Biochemist: The target is a DUF59 domain-containing protein from a Candidatus Woesearchaeota archaeon.

Target sequence: MISKKELIEIFEDVIDPEINIDIWTMGLIYDYKIEKDRVWIKMTFTTPTCPFGPELIEEIKSKVLNKGLEFCDIDITFEPPWKPSEDLKEMLGIVD

Starting antibody Fv, with each chain numbered sequentially: VH: EVQLVQSGAEVKEPGSSVKVSCKASGGAFRTLSLSWVRQAPGQGLEWMGVIDSASGITNYAQKFQGRVTITADESTTTVYMELSSLRSDDTALYYCARAFLFKMEGRWINDLREPWGQGTLVTVSS VL: AIRMTQSPSSLSASVGDRVTITCRASQSVRYYLNWYQQKPGKAPKVLIYGADYLQSGVPSRFSGSGSGTDFTLTISRLQPEDFATYYCQQGYSPSVSFGGGTKVEIK

Co-folded model of the target and the binder:
């Protein structure tokens, strides 16, 4: 069984290649559930047509399965649409 | 980074079976989904099925349902496609190809990308 | 299964021509549409994924457009190495389907 701390550390190790910030800090992870032999993850991308989406999914699955779990289920959603946090806007130099 | 190497050409009698292998390297095998696609001489591409290597879950094209079996062996990082009850119109070049199989807004997506294996020619004598 | 109708089935063109190939899906595939190039004796190569994203290493003369049911691959200035067969492919379901192919021949 993976711990909450271990799972968040995995998310912090996965970098969005367009923005070069980890997917946890970006707020791309909407929800997760940890079970004995599996993890379920609900997440998003910055756009519906993200060209790197499939590779990001594979990287997350690899890191989770390397912890010894049998399954890693990833559900992609755009509800709600992703928006950067105020902290992230400052990090990226984004002005509304 | 991921490489797919397939088994060699085969000549088969009608009514027999063929089992083609696809060895994956350069990536985490349990994260891979692999599709099988065939191409008869002078014809277009025809998708046969997909396997998720970790779970062993498969989905087959309706045309091949009941004749095709796709399996994965994690210990050898190899995926197999077996086609039974062969007939002359099964003569084709058989490819394995990397797929990204994931769920998006409640719907399964099968995004067939790269790499592709080099292809395995299966000839069914008449 | 989602049917993919690709046109034309073949065309003849000269180096420097602008070439347009179309693909129509029997139902919406949103933007889950890839384009492949295949040369004789070789495995297909991805040109375009997600309807309009250029695969790394593919020349910028290739472009894709469309969504839903109607998609287009364009080669802005045909080069000698572009004489090949082109396929569209939908991935909006676990069952993949390909268009029938478009053979691009030198005139």
């Amino acid at each position: 069984m993976i711990s909450k701390k271990e799972l968040i550390e995995i998310f912090e190790d996965v970098i969005d290649p367009e923005i070069n910030i980890d997917i946890w800090t970006m707020g791309l992870i909407y929800d997760y559930k940890i079970e004995k032999d599996r993890v379920w993850i609900k997440m998003t991308f910055t756009t519906p047509t993200c060209p790197f989406g499939p590779e990001l999914i594979e990287e997350i699955k690899s890191k989770v399965l390397n912890k010894g779990l049998e399954f890693c289920d990833i559900d992609i959603t755009f509800e709600p649409p992703w928006k950067p946090s105020e902290d992230l806007k400052e990090m990226l130099g984004i002005v509304d | 980074e991921v490489q797919l190497v397939q088994s060699g050409a085969e000549v088969k009698e009608p009514g027999s079976s063929v089992k083609v292998s696809c060895k994956a390297s350069g990536g985490a095998f349990r994260t891979l989904s692999l599709s099988w696609v065939r191409q008869a001489p002078g014809q277009g591409l025809e998708w046969m099925g997909v396997i998720d290597s970790a779970s062993g879950i498969t989905n087959y094209a309706q045309k091949f349902q009941g004749r095709v079996t796709i399996t994965a062996d994690e210990s050898t990082t190899t995926v197999y496609m077996e086609l039974s009850s062969l007939r002359s119109d099964d003569t084709a070049l058989y490819y394995c190809a990397r797929a990204f199989l994931f769920k998006m807004e409640g719907r399964w997506i099968n995004d067939l990308r790269e790499p592709w294996g080099q292809g395995t020619l299966v000839t069914v004598s008449s | 299964a989602i049917r993919m109708t690709q046109s034309p089935s073949s065309l003849s063109a000269s180096v420097g021509d602008r070439v347009t190939i179309t693909c129509r899906a029997s139902q919406s595939v949103r933007y889950y549409l890839n384009w492949y190039q295949q040369k004789p004796g070789k495995a297909p190569k991805v040109l375009i994924y997600g309807a309009d994203y250029l695969q790394s290493g593919v020349p910028s003369r290739f472009s894709g457009s469309g969504s839903g049911t109607d998609f287009t691959l364009t080669i802005s200035r045909l080069q000698p190495e572009d004489f090949a067969t082109y396929y569209c492919q939908q991935g909006y379901s676990p069952s993949v389907s390909f268009g029938g192919g478009t053979k691009v021949e030198i005139k």

All structures and binding changes here are computed predictions, with nothing measured at the bench.

What does heavy M104D do to the starting design?

Structural biologist: Met104, in CDR-H3, rests against the target's Ile76 and Phe78. The variant scores far below the start, with no reliable placement on the target. Putting a charge against these hydrophobic residues is probably costly.

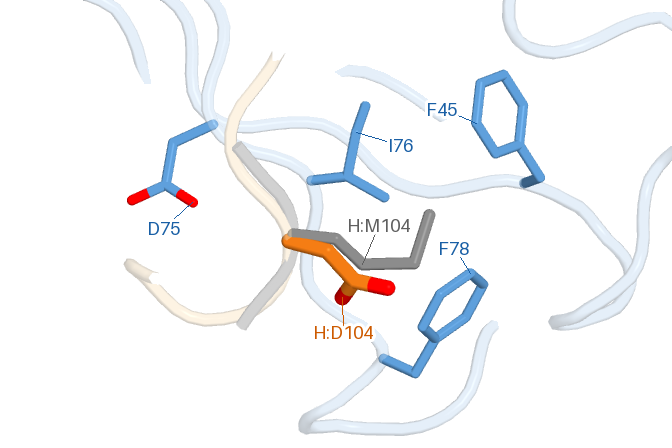
Heavy M104D near target Ile76 and Phe78, with the old side chain gray, the new one orange and target residues blue. These views use one predicted model apiece and draw its polar contacts as dashes; the text counts only contacts that most of the models share.

Biochemist: And heavy E105K?

Structural biologist: Glu105 pairs its backbone with target Ile76, lies against Thr77 and Phe78, and hydrogen-bonds to the Phe78 backbone. Lysine is predicted to impair binding severely. The docking becomes uncertain, perhaps because lysine cannot accept a hydrogen bond as glutamate does.

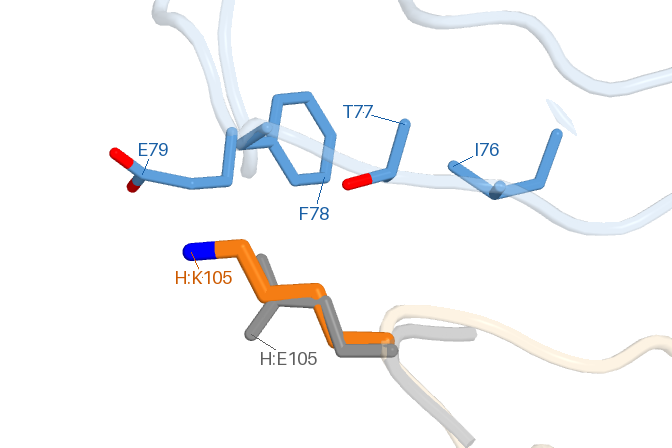
Heavy E105K with target Ile76, Thr77, Phe78 and Glu79.

Biochemist: What about heavy M104R?

Structural biologist: This again replaces the methionine on target Ile76 and Phe78. It is a far poorer predicted binder, with no dependable pose. Since both charges fare badly, the patch seems to need a nonpolar partner.

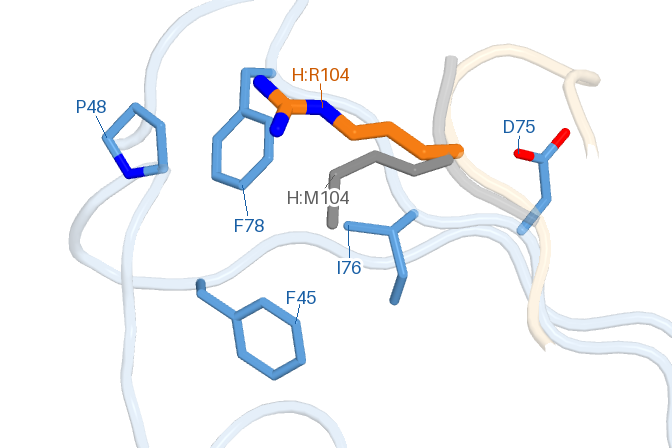
Heavy M104R with target Phe45, Ile76 and Phe78.

Biochemist: How do heavy A28N, S55T and L112M fare together?

Structural biologist: Ala28 in CDR-H1 grazes target Ser62, Ser55 in CDR-H2 grazes Phe71, and Leu112 in CDR-H3 makes no lasting contact. The combination is predicted to improve binding and becomes the reference, the running best. Asn28 hydrogen-bonds to Ser62 and Thr55 settles against Phe71, while Met112 stays unengaged and light Tyr31 lets go of target Pro48. Either new contact could help, but no replacement is tested alone.

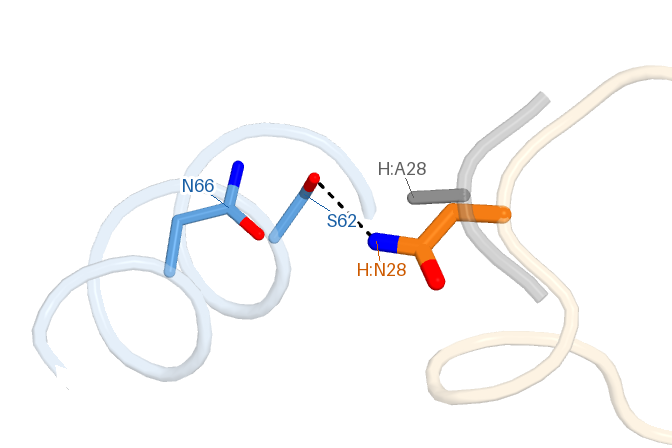
Heavy A28N with target Ser62 and Asn66.

Biochemist: What happens with heavy R30W and F102Q plus light Y53W?

Structural biologist: Heavy Arg30 lies against target Leu65 and hydrogen-bonds to the Leu69 backbone. Heavy Phe102 covers Pro54 and Ile57, and light Tyr53 touches Pro51. This variant scores far below the reference. The packing partners persist and heavy Thr31 gains a hydrogen bond to target Glu58, but the Leu69 bond disappears. That loss is a suspect, though the other replacements may contribute.

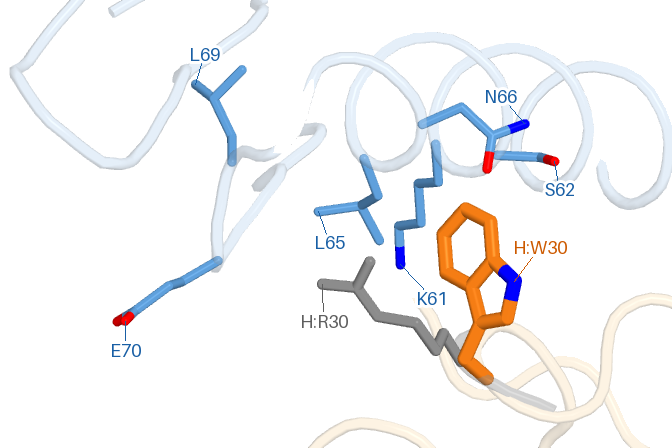
Heavy R30W with target Leu65, Leu69 and Glu70.

Biochemist: And heavy E105N?

Structural biologist: In the reference, Glu105 bonds to target Thr77 and the backbones of Ile76 and Phe78. Asparagine makes a poorer predicted binder. It keeps the Ile76 and Thr77 bonds but misses Phe78, and heavy Arg113 loses a salt bridge to target Glu55. Glutamate's reach and charge may both matter.

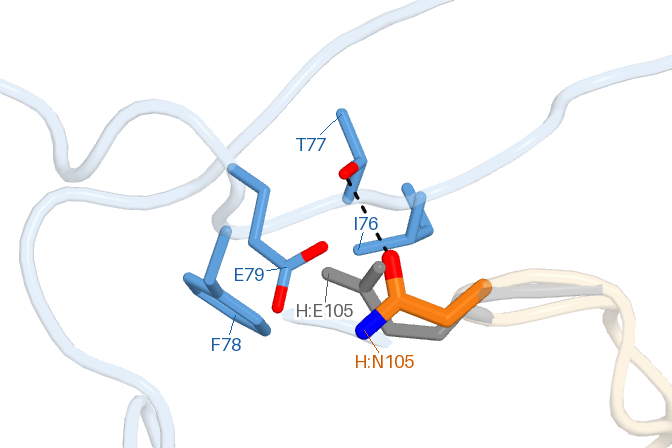
Heavy E105N with target Ile76, Thr77, Phe78 and Glu79.

Biochemist: What does heavy R113Q do?

Structural biologist: Arg113, in CDR-H3, forms that salt bridge with target Glu55. The replacement is predicted to impair binding. Glutamine only brushes Glu55, suggesting that a long, positive side chain suits this acidic helix better.

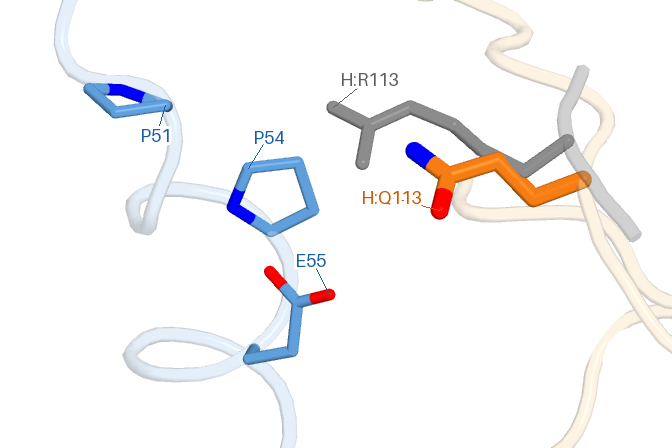
Heavy R113Q with target Pro51, Pro54 and Glu55.

Biochemist: Suppose heavy F100Y and K103R join light Y53V?

Structural biologist: In CDR-H3, Phe100 sits on target Pro54 and Glu58, and Lys103 pairs backbones with Ile76. Light Tyr53 touches Pro51. The variant scores about level with the reference, which stays. Tyr100 also reaches Glu55, Arg103 adds a salt bridge to Asp75, and Val53 still meets Pro51. These replacements may be individually neutral or may cancel out.

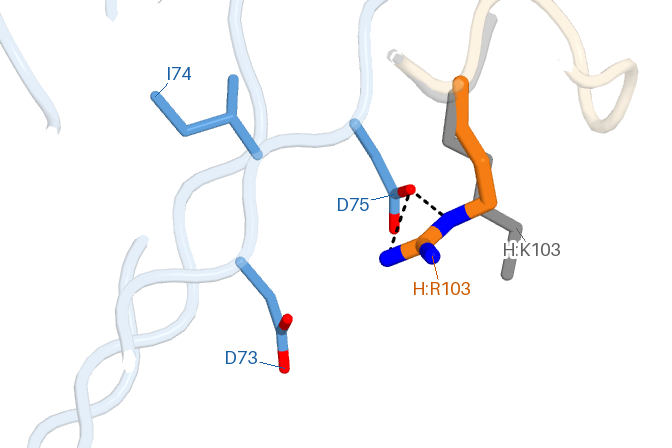
Heavy K103R with target Asp73, Ile74 and Asp75.

Biochemist: How about heavy R30P?

Structural biologist: Arg30 supplies the contact with target Leu65 and the bond to the Leu69 backbone. Proline scores below the reference. It hardly reaches Leu65 and cannot donate a hydrogen bond, which probably explains the drop.

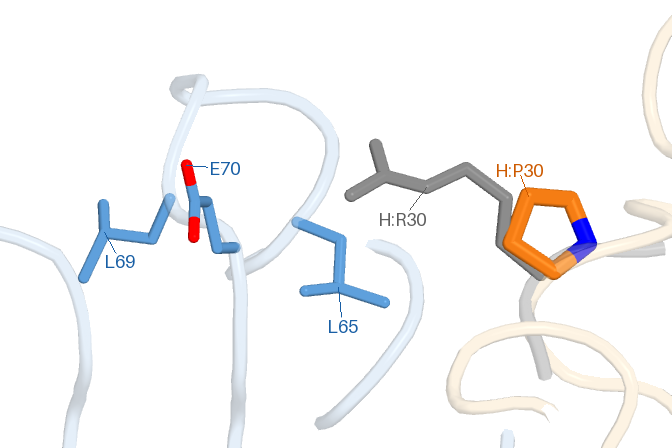
Heavy R30P with target Leu65, Leu69 and Glu70.

Biochemist: And light Y31S?

Structural biologist: This CDR-L1 tyrosine leans on target Thr49. Serine gives a better predicted binder and is carried forward. It scarcely touches Thr49, and the salt bridge from heavy Arg113 to target Glu55 disappears, so the contacts don't explain the gain. Evidently that bridge is not indispensable.

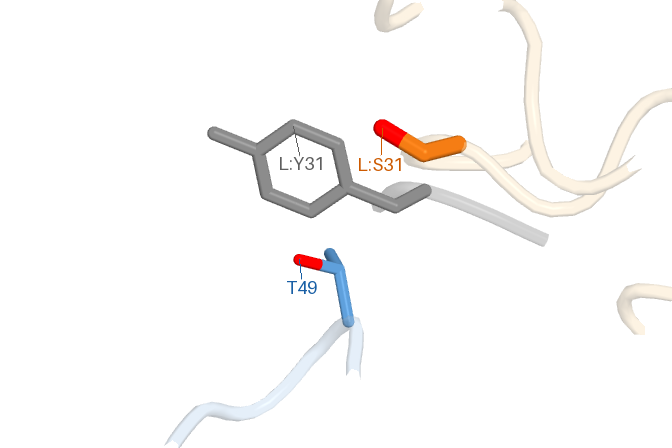
Light Y31S with target Thr49.

Biochemist: What does heavy K103R do alone?

Structural biologist: Lys103 holds target Ile76 backbone to backbone. Predicted binding is essentially unchanged, so lysine stays. Arginine preserves the pairing and adds salt bridges to target Asp73 and Asp75. Such pairs may earn little if water competes for them.

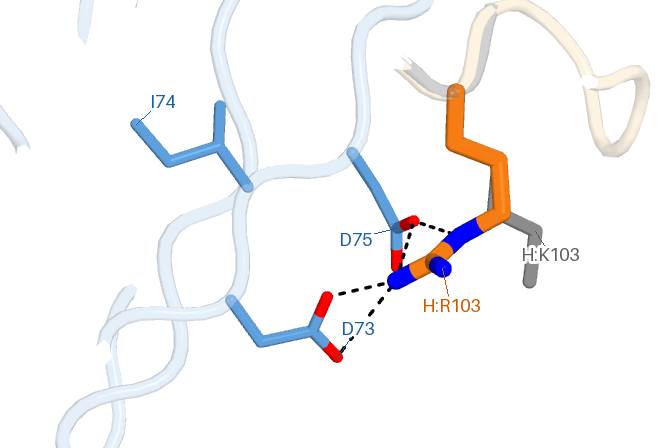
Heavy K103R with target Asp73, Ile74 and Asp75.

Biochemist: And heavy R30W by itself?

Structural biologist: Arg30 now lies along target Leu65 and Glu70, bonding to the backbones of Leu69 and Glu70. Tryptophan is predicted to impair binding greatly. Only a glancing contact with Leu65 remains. Together with the proline result, this suggests the target loop needs a long, flexible hydrogen-bond donor.

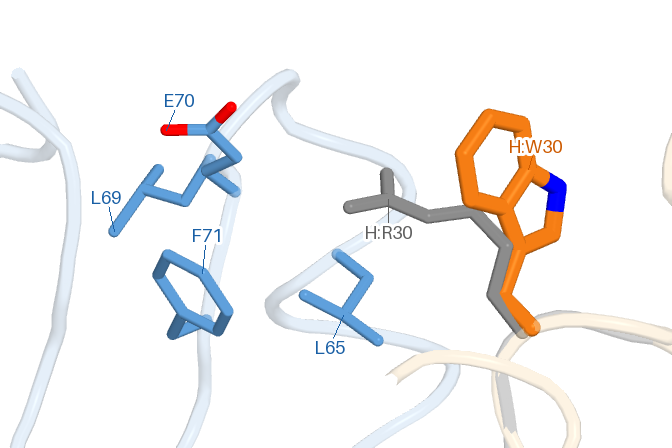
Heavy R30W with target Leu65, Leu69, Glu70 and Phe71.

Biochemist: What comes of heavy T31A?

Structural biologist: Thr31, in CDR-H1, presses on the target helix at Glu58, Lys61 and Ser62. Alanine scores above the reference and takes its place. It keeps Lys61 and Ser62 but leaves Glu58, while heavy Asn28 gains a bond to the Ser62 backbone. A smaller side chain may let the loop sit closer.

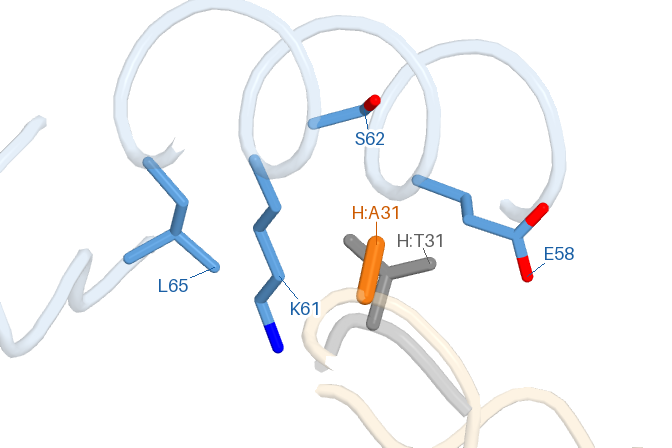
Heavy T31A with target Glu58, Lys61, Ser62 and Leu65.

Biochemist: How does heavy F102Y compare?

Structural biologist: Phe102 covers target Pro54 and Ile57. The two designs score much the same, and phenylalanine is retained. Tyrosine covers the same pair, although heavy Glu105 loses its bond to target Thr77. The ring seems to do the work, with no net benefit from the hydroxyl.

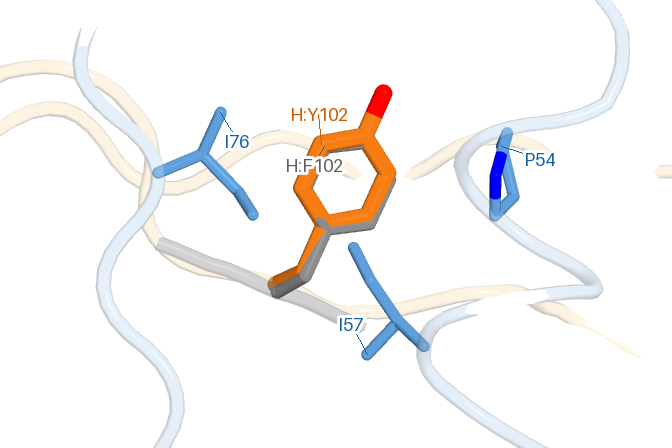
Heavy F102Y with target Pro54, Ile57 and Ile76.

Biochemist: What if heavy F102Y comes with heavy K103L and E105N?

Structural biologist: Beside Phe102 on target Pro54 and Ile57, Lys103 now forms a salt bridge with Asp75 and pairs with Ile76, while Glu105 engages Ile76, Thr77 and Phe78. This is a much poorer predicted binder. Backbone pairing survives, but Leu103 gives up the salt bridge and Asn105 loses Phe78. New contacts from Tyr102 to Ile76, Asn105 to Asp75 and light Tyr53 to target Thr49 don't compensate. E105N was unfavorable alone, so it probably contributes.

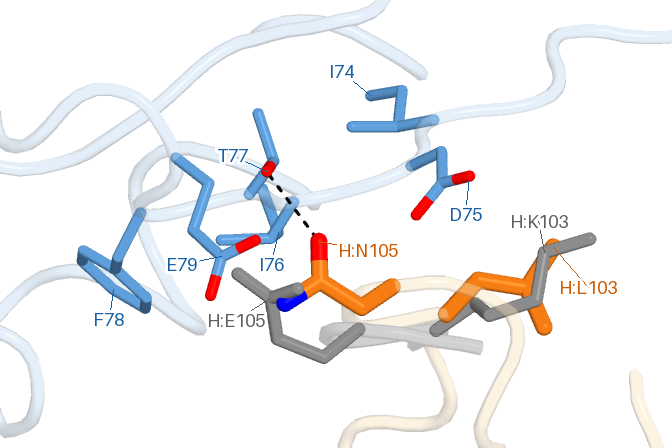
Heavy E105N and K103L with target Asp75, Ile76, Thr77 and Phe78.

Biochemist: And heavy F100N?

Structural biologist: Phe100 spans target Pro54, Glu55 and Glu58. With asparagine, the variant scores below the reference. Only its Pro54 contact remains, though heavy Asp111 now touches that proline too. A small polar side chain probably covers too little of the helix.

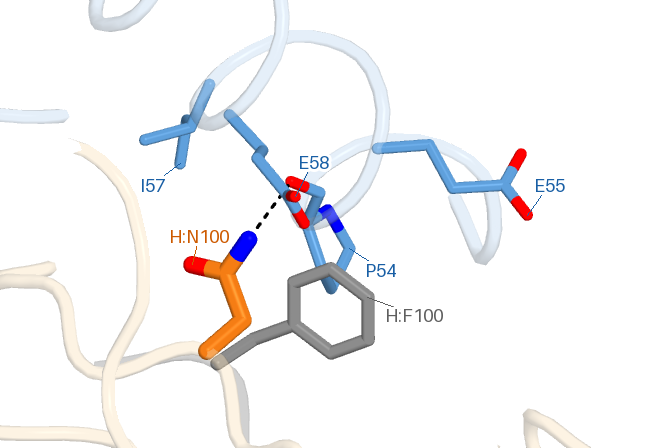
Heavy F100N with target Pro54, Glu55, Ile57 and Glu58.

Biochemist: What about heavy F102Y and K103L with light S31E?

Structural biologist: Heavy Phe102 rests on target Pro54 and Ile57, heavy Lys103 holds Asp75 and Ile76, and light Ser31 skims Thr49. The set is predicted to impair binding. Tyr102 keeps the packing and Glu31 meets Thr49, but Leu103 forfeits the Asp75 salt bridge and heavy Glu105 loses its Thr77 bond. Since F102Y alone made little difference, K103L or S31E is the likelier cause.

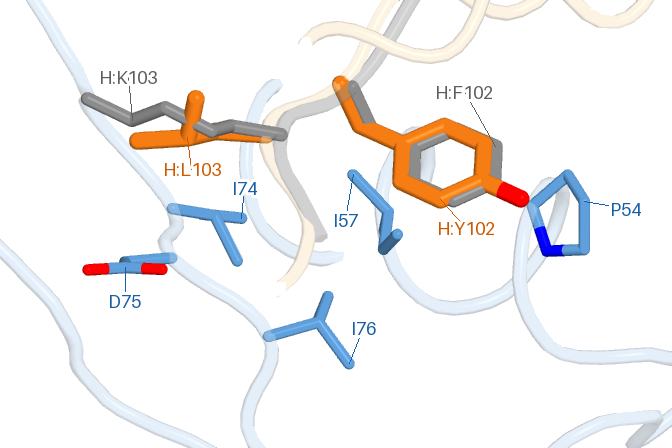
Heavy F102Y and K103L with target Pro54, Ile57, Asp75 and Ile76.

Biochemist: Which design comes out best overall?

Structural biologist: The one carrying heavy A28N, T31A, S55T and L112M with light Y31S. It is a far better predicted binder than the start, with a confidently modelled interface.

Its sequence: VH: EVQLVQSGAEVKEPGSSVKVSCKASGGNFRALSLSWVRQAPGQGLEWMGVIDSATGITNYAQKFQGRVTITADESTTTVYMELSSLRSDDTALYYCARAFLFKMEGRWINDMREPWGQGTLVTVSS VL: AIRMTQSPSSLSASVGDRVTITCRASQSVRSYLNWYQQKPGKAPKVLIYGADYLQSGVPSRFSGSGSGTDFTLTISRLQPEDFATYYCQQGYSPSVSFGGGTKVEIK

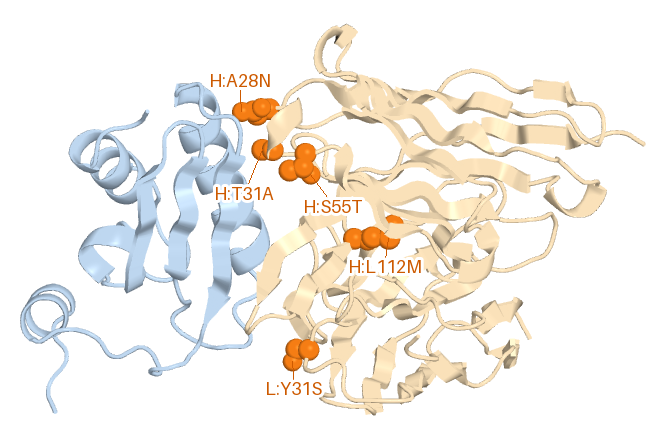
The final complex, with the target pale blue, the binder pale orange and side chains that differ from the start as orange spheres.

Biochemist: So what does this target want from a binder?

Structural biologist: The predictions favor a CDR-H3 that pairs its backbone with target Ile76, with nonpolar heavy Met104 against Ile76 and Phe78, and heavy Glu105 reaching Thr77 and Phe78. Heavy 103 can be lysine or arginine beside target Asp75. Aromatic rings at heavy 100 and 102 suit the helix around target Pro54 and Ile57. Arginine is preferred to glutamine at heavy 113, and heavy Arg98, never varied, pairs with target Glu58.

In CDR-H1, they favor heavy Arg30 bonding to the backbone of target Leu69 and Glu70, and a small alanine at heavy 31. Heavy Asn28, bonding to target Ser62 and Asn66, and heavy Thr55, on Phe71, fit well, though their separate worth is unknown. Light Tyr49 and Tyr53 meet target Pro51, and serine is preferred to tyrosine at light 31.

They disfavor charge at heavy 104, lysine or asparagine at heavy 105, tryptophan or proline at heavy 30, and asparagine at heavy 100. Extra contacts alone do not guarantee better predicted binding.